Mutating a nanobody against a Mycolicibacterium protein

The target is the halobacterial output domain-containing protein from Mycolicibacterium.

Target sequence: MDSAVATFTPEAEVTDEGRTYRGRDEITVWLSEAGSEYTYTTEFDHASTVGTAYADVVQHLEGDFPGGVADLHYRFTLDGELISRLVIEP

Starting nanobody, numbered sequentially along the chain: QVQLQESGGGLVQPGGSLRLSCAASGSLYRFLSVGWYRQAPGKQRELVAAIDALDNTTYADSVKGRFTISRDNAKNTVYLQMNSLKPEDTAVYYCTAFRYRYRTLYWGQGTQVTVSS

Structure prediction before any mutation:
Amino acid sequence: MDSAVATFTPEAEVTDEGRTYRGRDEITVWLSEAGSEYTYTTEFDHASTVGTAYADVVQHLEGDFPGGVADLHYRFTLDGELISRLVIEP
Amino acid sequence: QVQLQESGGGLVQPGGSLRLSCAASGSLYRFLSVGWYRQAPGKQRELVAAIDALDNTTYADSVKGRFTISRDNAKNTVYLQMNSLKPEDTAVYYCTAFRYRYRTLYWGQGTQVTVSS
């Protein structure tokens, strides 16, 4: 977890389920939050990029939830080698 | 943390219609999917209908063409329109919502639907 937060710029933003976490302290909290009530599997589906500063990584989810399948986008904005913004959304 | 409140259940004759509502205690945008399950006495709980964040829908074969799931994001409410009801639709209907971040499936308390002559 501590190595994961270092991949973000000091002022990075993460938006997940409509909530935004700003800066490494809040992102550390976001990384540590988890539910454990049920399981789903994830499988990398594909990635696409725009230049060197933007990537959209799609994960395919399957599990015991209504509908049973979904795709989840991880949309990265990079500042050099570090993440300056991450938006996770369907 | 999330509360789901169902309404609209009741007693109806075969061939009748009911509309179930499920009001969420906050934004529906938090959920990867929402849906309705039902459980009749002595039977396993089964999925009836689901709608995801992109409005893709899933229906049990037994209800296709008769039931319609929809949502109103402005009202944070999910609906199940049930037409052409049959006695085998008699069950407690539960609204559910799923948050992928917390790996949590939330359940309402259920609303009884009874179809009998």

All structures and binding effects described here are computed predictions, and none has been measured.

Round 1 makes p.Tyr102Leu + p.Arg103Lys in CDR3, the nanobody's third binding loop, and predicted affinity increases. Leu102 gives up the tyrosine's hydrogen bond to target Glu33 but lies against both Glu33 and Ala34. Lys103 keeps the arginine's charge and its packing against target Gly35, Tyr38 and Tyr40, and its backbone now pairs with Glu37 as well as Tyr38. Binder Thr104 gains a hydrogen bond to that same glutamate. The closer fit here may outweigh losses elsewhere, including binder Arg101's salt bridge to target Asp16. Neither mutation can be credited alone, and both enter the incumbent, the best design so far.

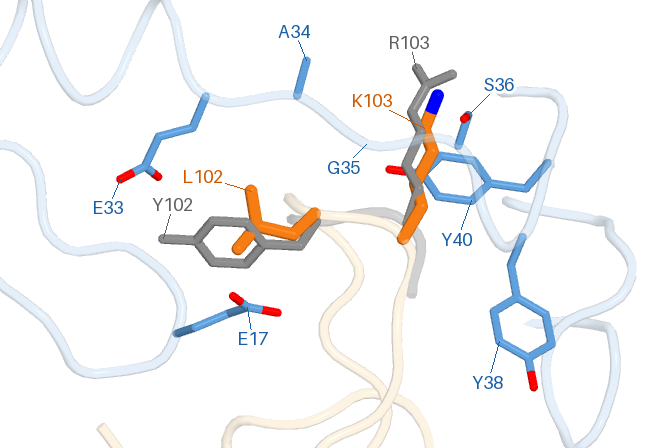
The p.Tyr102Leu + p.Arg103Lys mutations, with old side chains in gray, new ones in orange, and target residues including Glu33, Ala34, Tyr38 and Tyr40 in blue. Throughout, dashed lines are the polar contacts of just the one model drawn; some don't hold up in repeat predictions, and the text doesn't count them.

Round 2 tries p.Tyr100Val + p.Arg101Pro in CDR3, and computed binding goes down sharply. The incumbent's Tyr100 hydrogen-bonds to target Asp16 and reaches Leu72 and Ile88, while its Arg101 rests on target Trp30 and bonds to that residue's backbone. The variant cannot be placed reliably, so its contacts are unknown. Valine may be too short to replace the tyrosine, and proline may distort the loop.

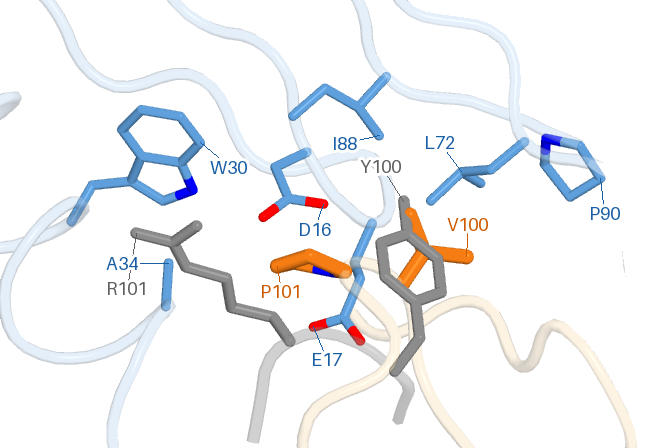
The p.Tyr100Val + p.Arg101Pro mutations with target Asp16, Glu17, Trp30, Leu72 and Ile88.

In round 3, p.Arg99Gly + p.Thr104Gly is predicted to impair binding. Binder position 99 only grazes target Glu17 before and after, but Gly104 loses the threonine's hydrogen bond to target Glu37. Between them, binder Arg101 leaves target Trp30, although new contacts form elsewhere. Two glycines probably make CDR3 more flexible and costlier to hold in its bound shape. The incumbent stays.

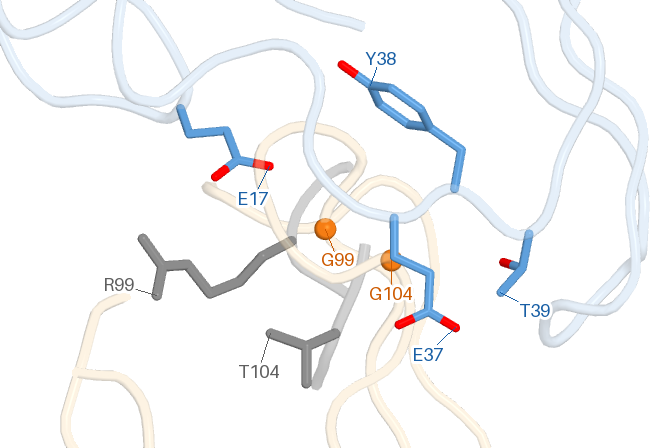
The p.Arg99Gly + p.Thr104Gly mutations with target Glu17, Glu37, Tyr38 and Thr39.

Round 4 combines p.Ala50Val + p.Tyr100Arg, and the predicted effect is strongly positive. In CDR2, Val50 meets target Pro66 as the alanine does, with more nonpolar surface to offer. In CDR3, Arg100 replaces the hydrogen bond to target Asp16 with a salt bridge, keeps the backbone bonds to Glu17 and Tyr40, and lies along Tyr40, Leu61 and Leu72. Arginine seems suited to this spot, since its long stem can cover nonpolar residues while its charged tip meets an acid. That is the larger change in contacts, but the mutations are not tested separately. Both are carried forward.

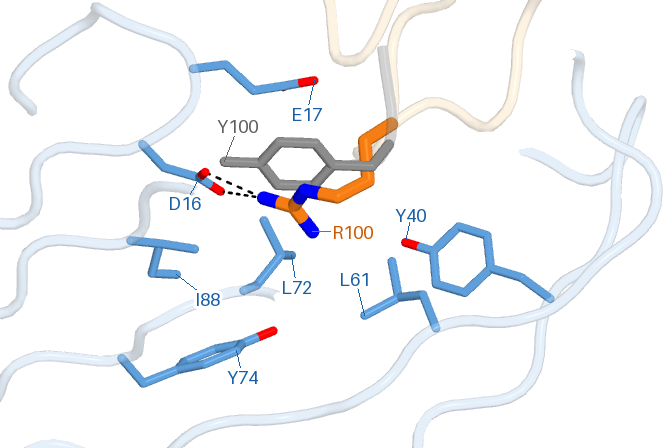
The p.Tyr100Arg mutation with target Asp16, Glu17, Tyr40, Leu61 and Leu72.

With p.Thr104Pro in round 5, predicted affinity decreases greatly. This CDR3 threonine now makes only marginal contact with target Glu37, yet the proline variant has no dependable binding mode. Direct contact therefore explains little. Proline may instead disturb the backbone of its neighbours, binder Lys103 and Leu105, which hydrogen-bond to target Tyr38 and Glu37 respectively.

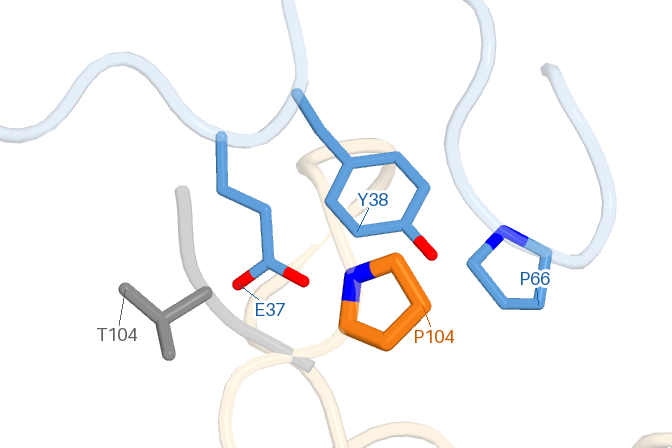
The p.Thr104Pro variant laid onto the incumbent's pose, with target Glu37, Tyr38 and Pro66.

Round 6 introduces p.Arg101Tyr + p.Leu105Asp in CDR3, with a strongly negative predicted effect. Binder Arg101 engages target Glu17, Trp30 and Glu33, and binder Leu105 covers target Tyr38 and Pro66. The variant's position is too uncertain to show what replaces these contacts. Removing a positive charge and adding a negative one plausibly works against so acidic a site, and aspartate is a poor substitute for leucine's nonpolar surface.

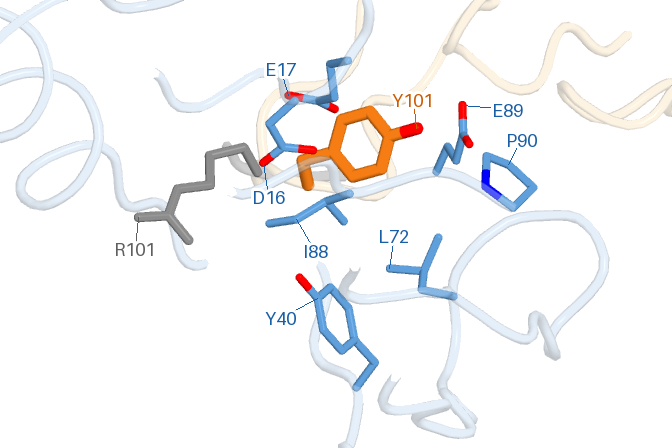
The p.Arg101Tyr mutation laid onto the incumbent's pose, with target residues including Asp16, Glu17 and Tyr40.

Round 7 places p.Leu32Pro in CDR1, and computed binding goes down. The leucine sits against target Phe65 and Ala70, whereas the proline only brushes Ala70, Leu72 and Pro90. Binder Arg99 also loses the salt bridge to target Glu17 that it makes in the incumbent. Proline probably lacks the reach to cover this hydrophobic patch, and the leucine is retained.

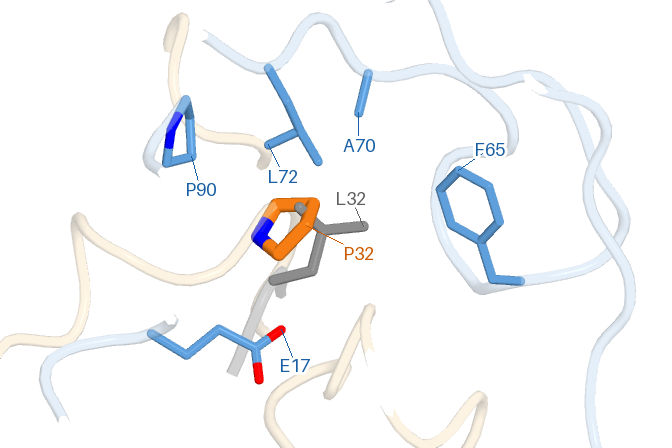
The p.Leu32Pro mutation with target Phe65, Ala70, Leu72 and Pro90.

In round 8, p.Leu102Tyr + p.Lys103Leu is predicted to impair binding severely. Locally, CDR3 changes little: Tyr102 touches target Ala34 in place of Glu33, and Leu103 keeps the lysine's packing partners. Further along the loop, Arg99 loses its salt bridge to target Glu17 and Arg100 its backbone bond to target Tyr40. The added bulk or the lost positive charge could be responsible, and the pair cannot tell us which.

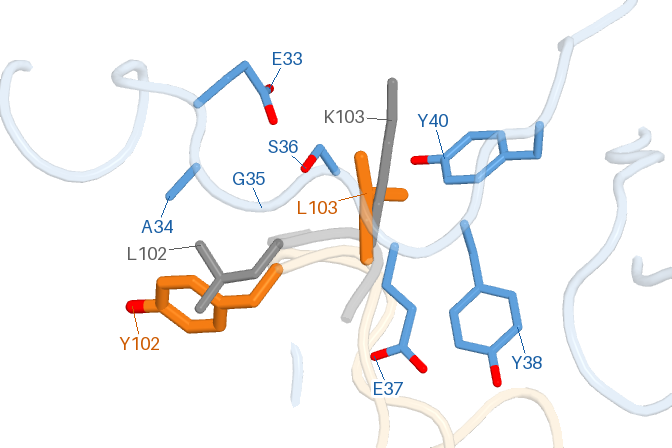
The p.Leu102Tyr + p.Lys103Leu mutations with target Glu33 through Tyr38 and Tyr40.

Round 9 tests p.Ala53Tyr + p.Phe98Leu, and predicted affinity decreases steeply. Ala53 in CDR2 lies at the fringe of the interface near target Pro90, while Phe98 in CDR3 nestles among target Tyr38, Phe65 and Pro66. No trustworthy complex emerges for the variant. Leucine may fill that cluster of rings less well, or the new tyrosine may crowd the edge.

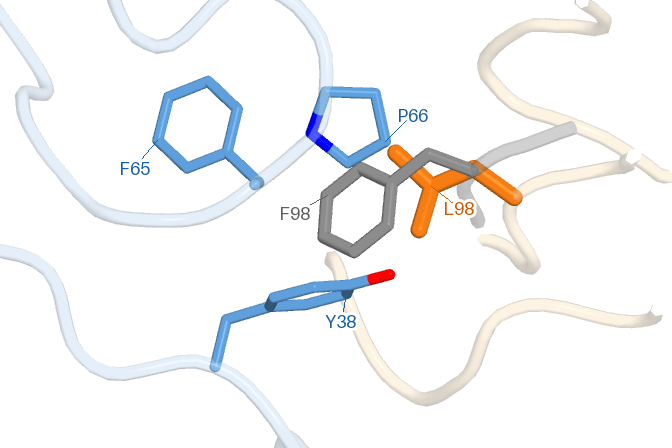
The p.Phe98Leu mutation with target Tyr38, Phe65 and Pro66.

For round 10, p.Tyr29Gln + p.Phe98Val, the predicted effect is strongly negative. Tyr29 in CDR1 only skims target Glu17 and Gly18, and the variant again lacks a reliable pose. Losing the binder's Phe98 ring is a tempting explanation, since both smaller replacements fare badly, but each comes with a second mutation that could be at fault.

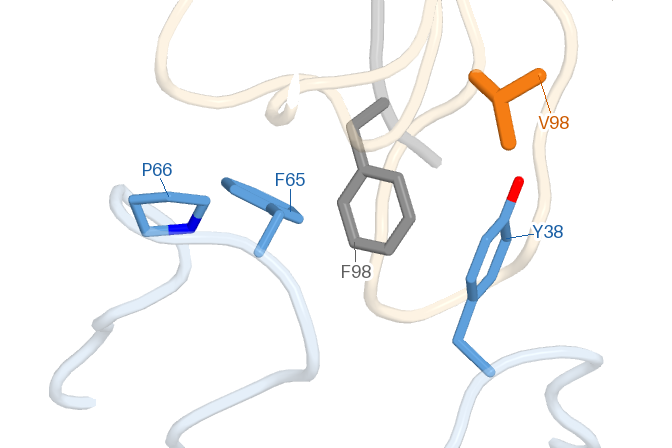
The p.Phe98Val mutation with target Tyr38, Phe65 and Pro66.

Round 11 makes p.Arg99Phe + p.Thr104Gly in CDR3, and computed binding goes far down. Phenylalanine cannot reproduce the arginine's salt bridge to target Glu17, and glycine may slacken the loop near target Glu37. Both ideas rest on the incumbent's structure, because the variant's placement is uncertain.

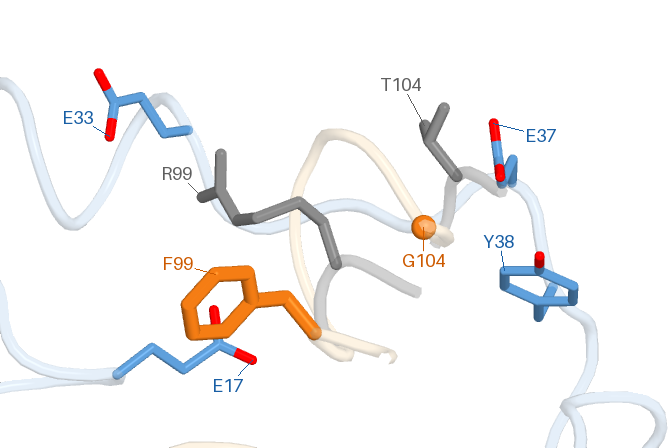
The p.Arg99Phe + p.Thr104Gly mutations with target Glu17, Glu33, Glu37 and Tyr38.

In round 12, p.Leu102Val is predicted to improve binding. This CDR3 side chain moves its contact from target Glu33 to Ala34. A compact nonpolar residue may fit better beside the alanine's methyl group, which agrees with the direction of rounds 1 and 8, where the design with the smaller residue here also comes out ahead. Val102 joins the incumbent.

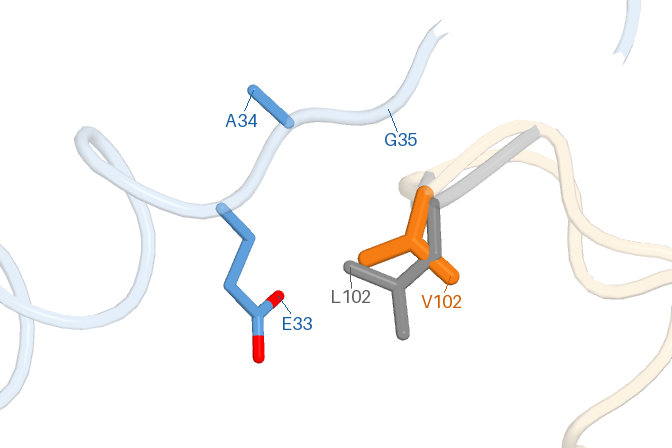
The p.Leu102Val mutation with target Glu33, Ala34 and Gly35.

Round 13 pairs p.Tyr29Pro + p.Leu105Asp, and predicted affinity decreases markedly. The variant yields no credible bound arrangement. Proline could reshape CDR1, while aspartate, as in round 6, puts a negative charge where the leucine covers target Tyr38 and Pro66, close to Glu37. Their shares of the loss cannot be separated.

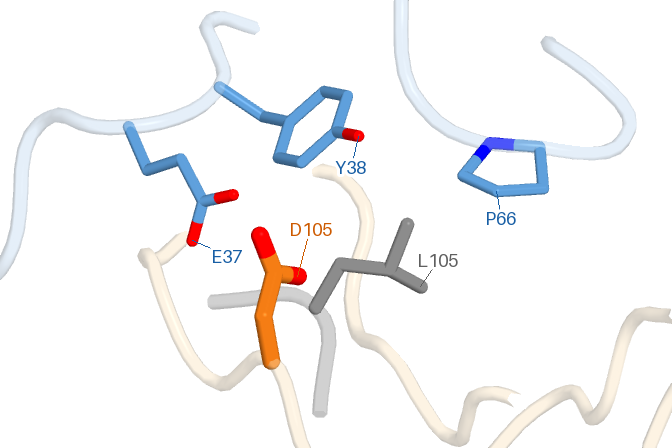
The p.Leu105Asp mutation laid onto the incumbent's pose, with target Glu37, Tyr38 and Pro66.

Round 14 tries p.Leu105Lys alone, and the predicted effect is large and negative. The lysine lies against target Glu37 and Tyr38 but loses the leucine's contact with Pro66 and its backbone bond to Glu37. Despite some new packing elsewhere, binder Phe98 leaves target Pro66, and binder Leu32 leaves target Phe65. With either charge faring poorly, this position appears to need hydrophobic character, even with an acid next door.

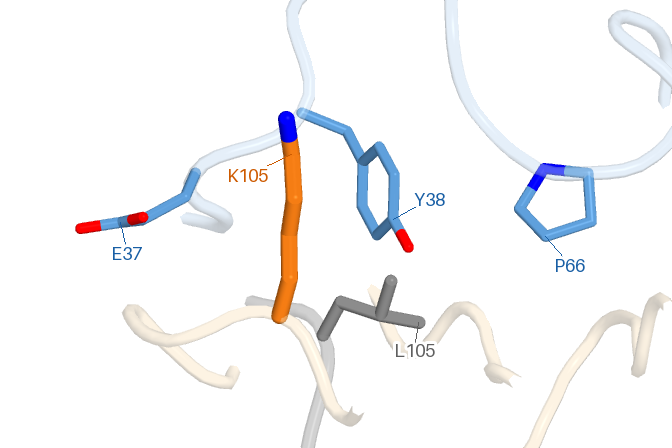
The p.Leu105Lys mutation with target Glu37, Tyr38 and Pro66.

With p.Tyr29Ile in round 15, computed binding goes down sharply. The tyrosine's faint contact with target Glu17 and Gly18 disappears, which hardly explains so large a loss. More telling, binder Leu32 leaves target Phe65 and Ala70 for Glu17. Tyr29 may help hold CDR1 in shape, and its sensitivity is a reason not to blame round 10 on p.Phe98Val alone.

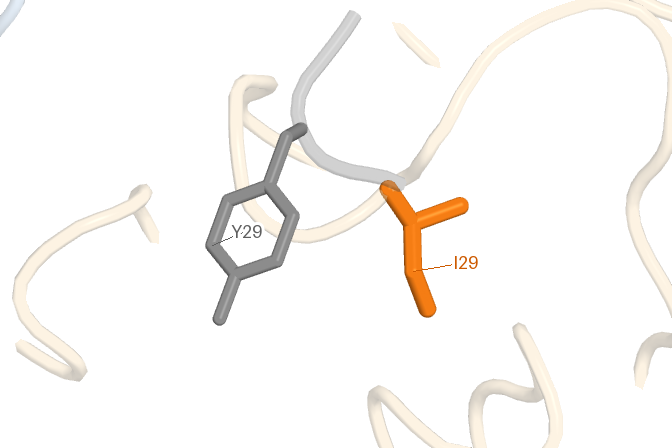
The p.Tyr29Ile mutation, with the old binder laid onto the new pose and no target residue near enough to draw.

Round 16 introduces p.Arg99Asn + p.Arg101Thr in CDR3, which is predicted to impair binding greatly. The incumbent's Arg99 forms salt bridges to both target Glu17 and Glu33, whereas asparagine scarcely reaches Glu17. Binder Thr101 adds a hydrogen bond to target Glu17 but gives up Trp30, and the nanobody shifts on the target. Neutral polar groups seem unable to replace two long, positive side chains here.

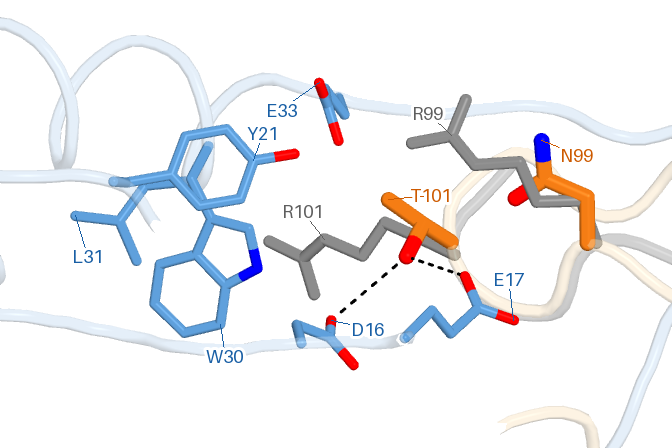
The p.Arg99Asn + p.Arg101Thr mutations with target Asp16, Glu17, Trp30 and Glu33.

Round 17 makes p.Arg99Asn by itself, and predicted affinity decreases greatly. Both salt bridges vanish and the pose again moves, taking binder Leu32, Leu54 and Phe98 away from target Phe65, Pro90 and Pro66 respectively. This mutation is thus enough for a large loss without p.Arg101Thr, suggesting that Arg99 helps anchor the whole nanobody.

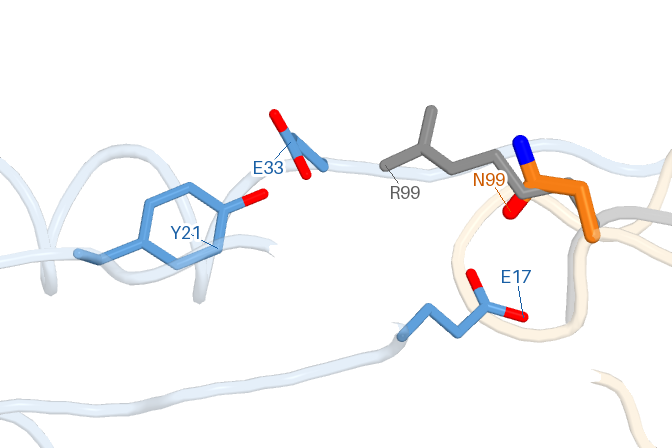
The p.Arg99Asn mutation with target Glu17, Tyr21 and Glu33.

The best design overall is the incumbent from round 12, carrying p.Ala50Val + p.Tyr100Arg + p.Tyr102Val + p.Arg103Lys relative to the start. Its predicted affinity is far higher than the starting nanobody's, and its interface is modelled with confidence.

Final sequence: QVQLQESGGGLVQPGGSLRLSCAASGSLYRFLSVGWYRQAPGKQRELVAVIDALDNTTYADSVKGRFTISRDNAKNTVYLQMNSLKPEDTAVYYCTAFRRRVKTLYWGQGTQVTVSS

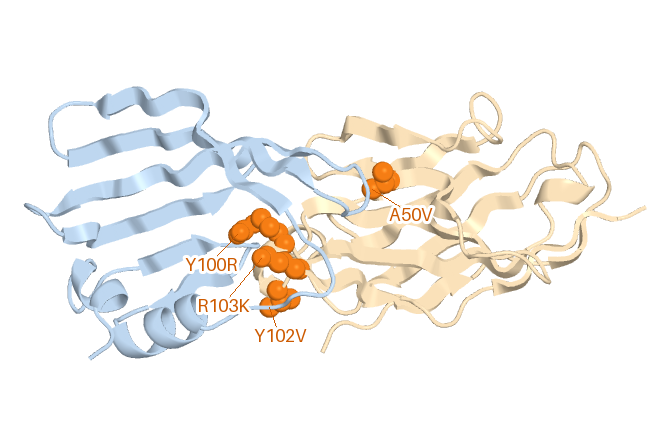
The whole final complex, with the target in pale blue, the binder in pale orange and the side chains that differ from the start as orange spheres.

The predictions favor a positively charged CDR3 facing the target's acids. Binder Arg99 bridges target Glu17 and Glu33, binder Arg100 pairs with target Asp16, and binder Arg101 rests on target Trp30. The loop does best with a small nonpolar residue at 102, followed by Lys103 and Thr104 in a stretch whose backbone bonds to target Glu37 and Tyr38. Around target Tyr38, Phe65, Pro66 and Ala70, the predictions favor hydrophobic side chains, supplied by binder Leu32, Val50, Phe98 and Leu105. Single mutations support the choices at binder positions 29, 32, 99, 102, 104 and 105, while the others rest on paired changes.

The changes to avoid in the binder are removing CDR3's positive charges, putting a charge at 105, and introducing proline or glycine at the loop positions where they are tried. Tyr29 is also best kept: a residue that hardly meets the target may still position those that do.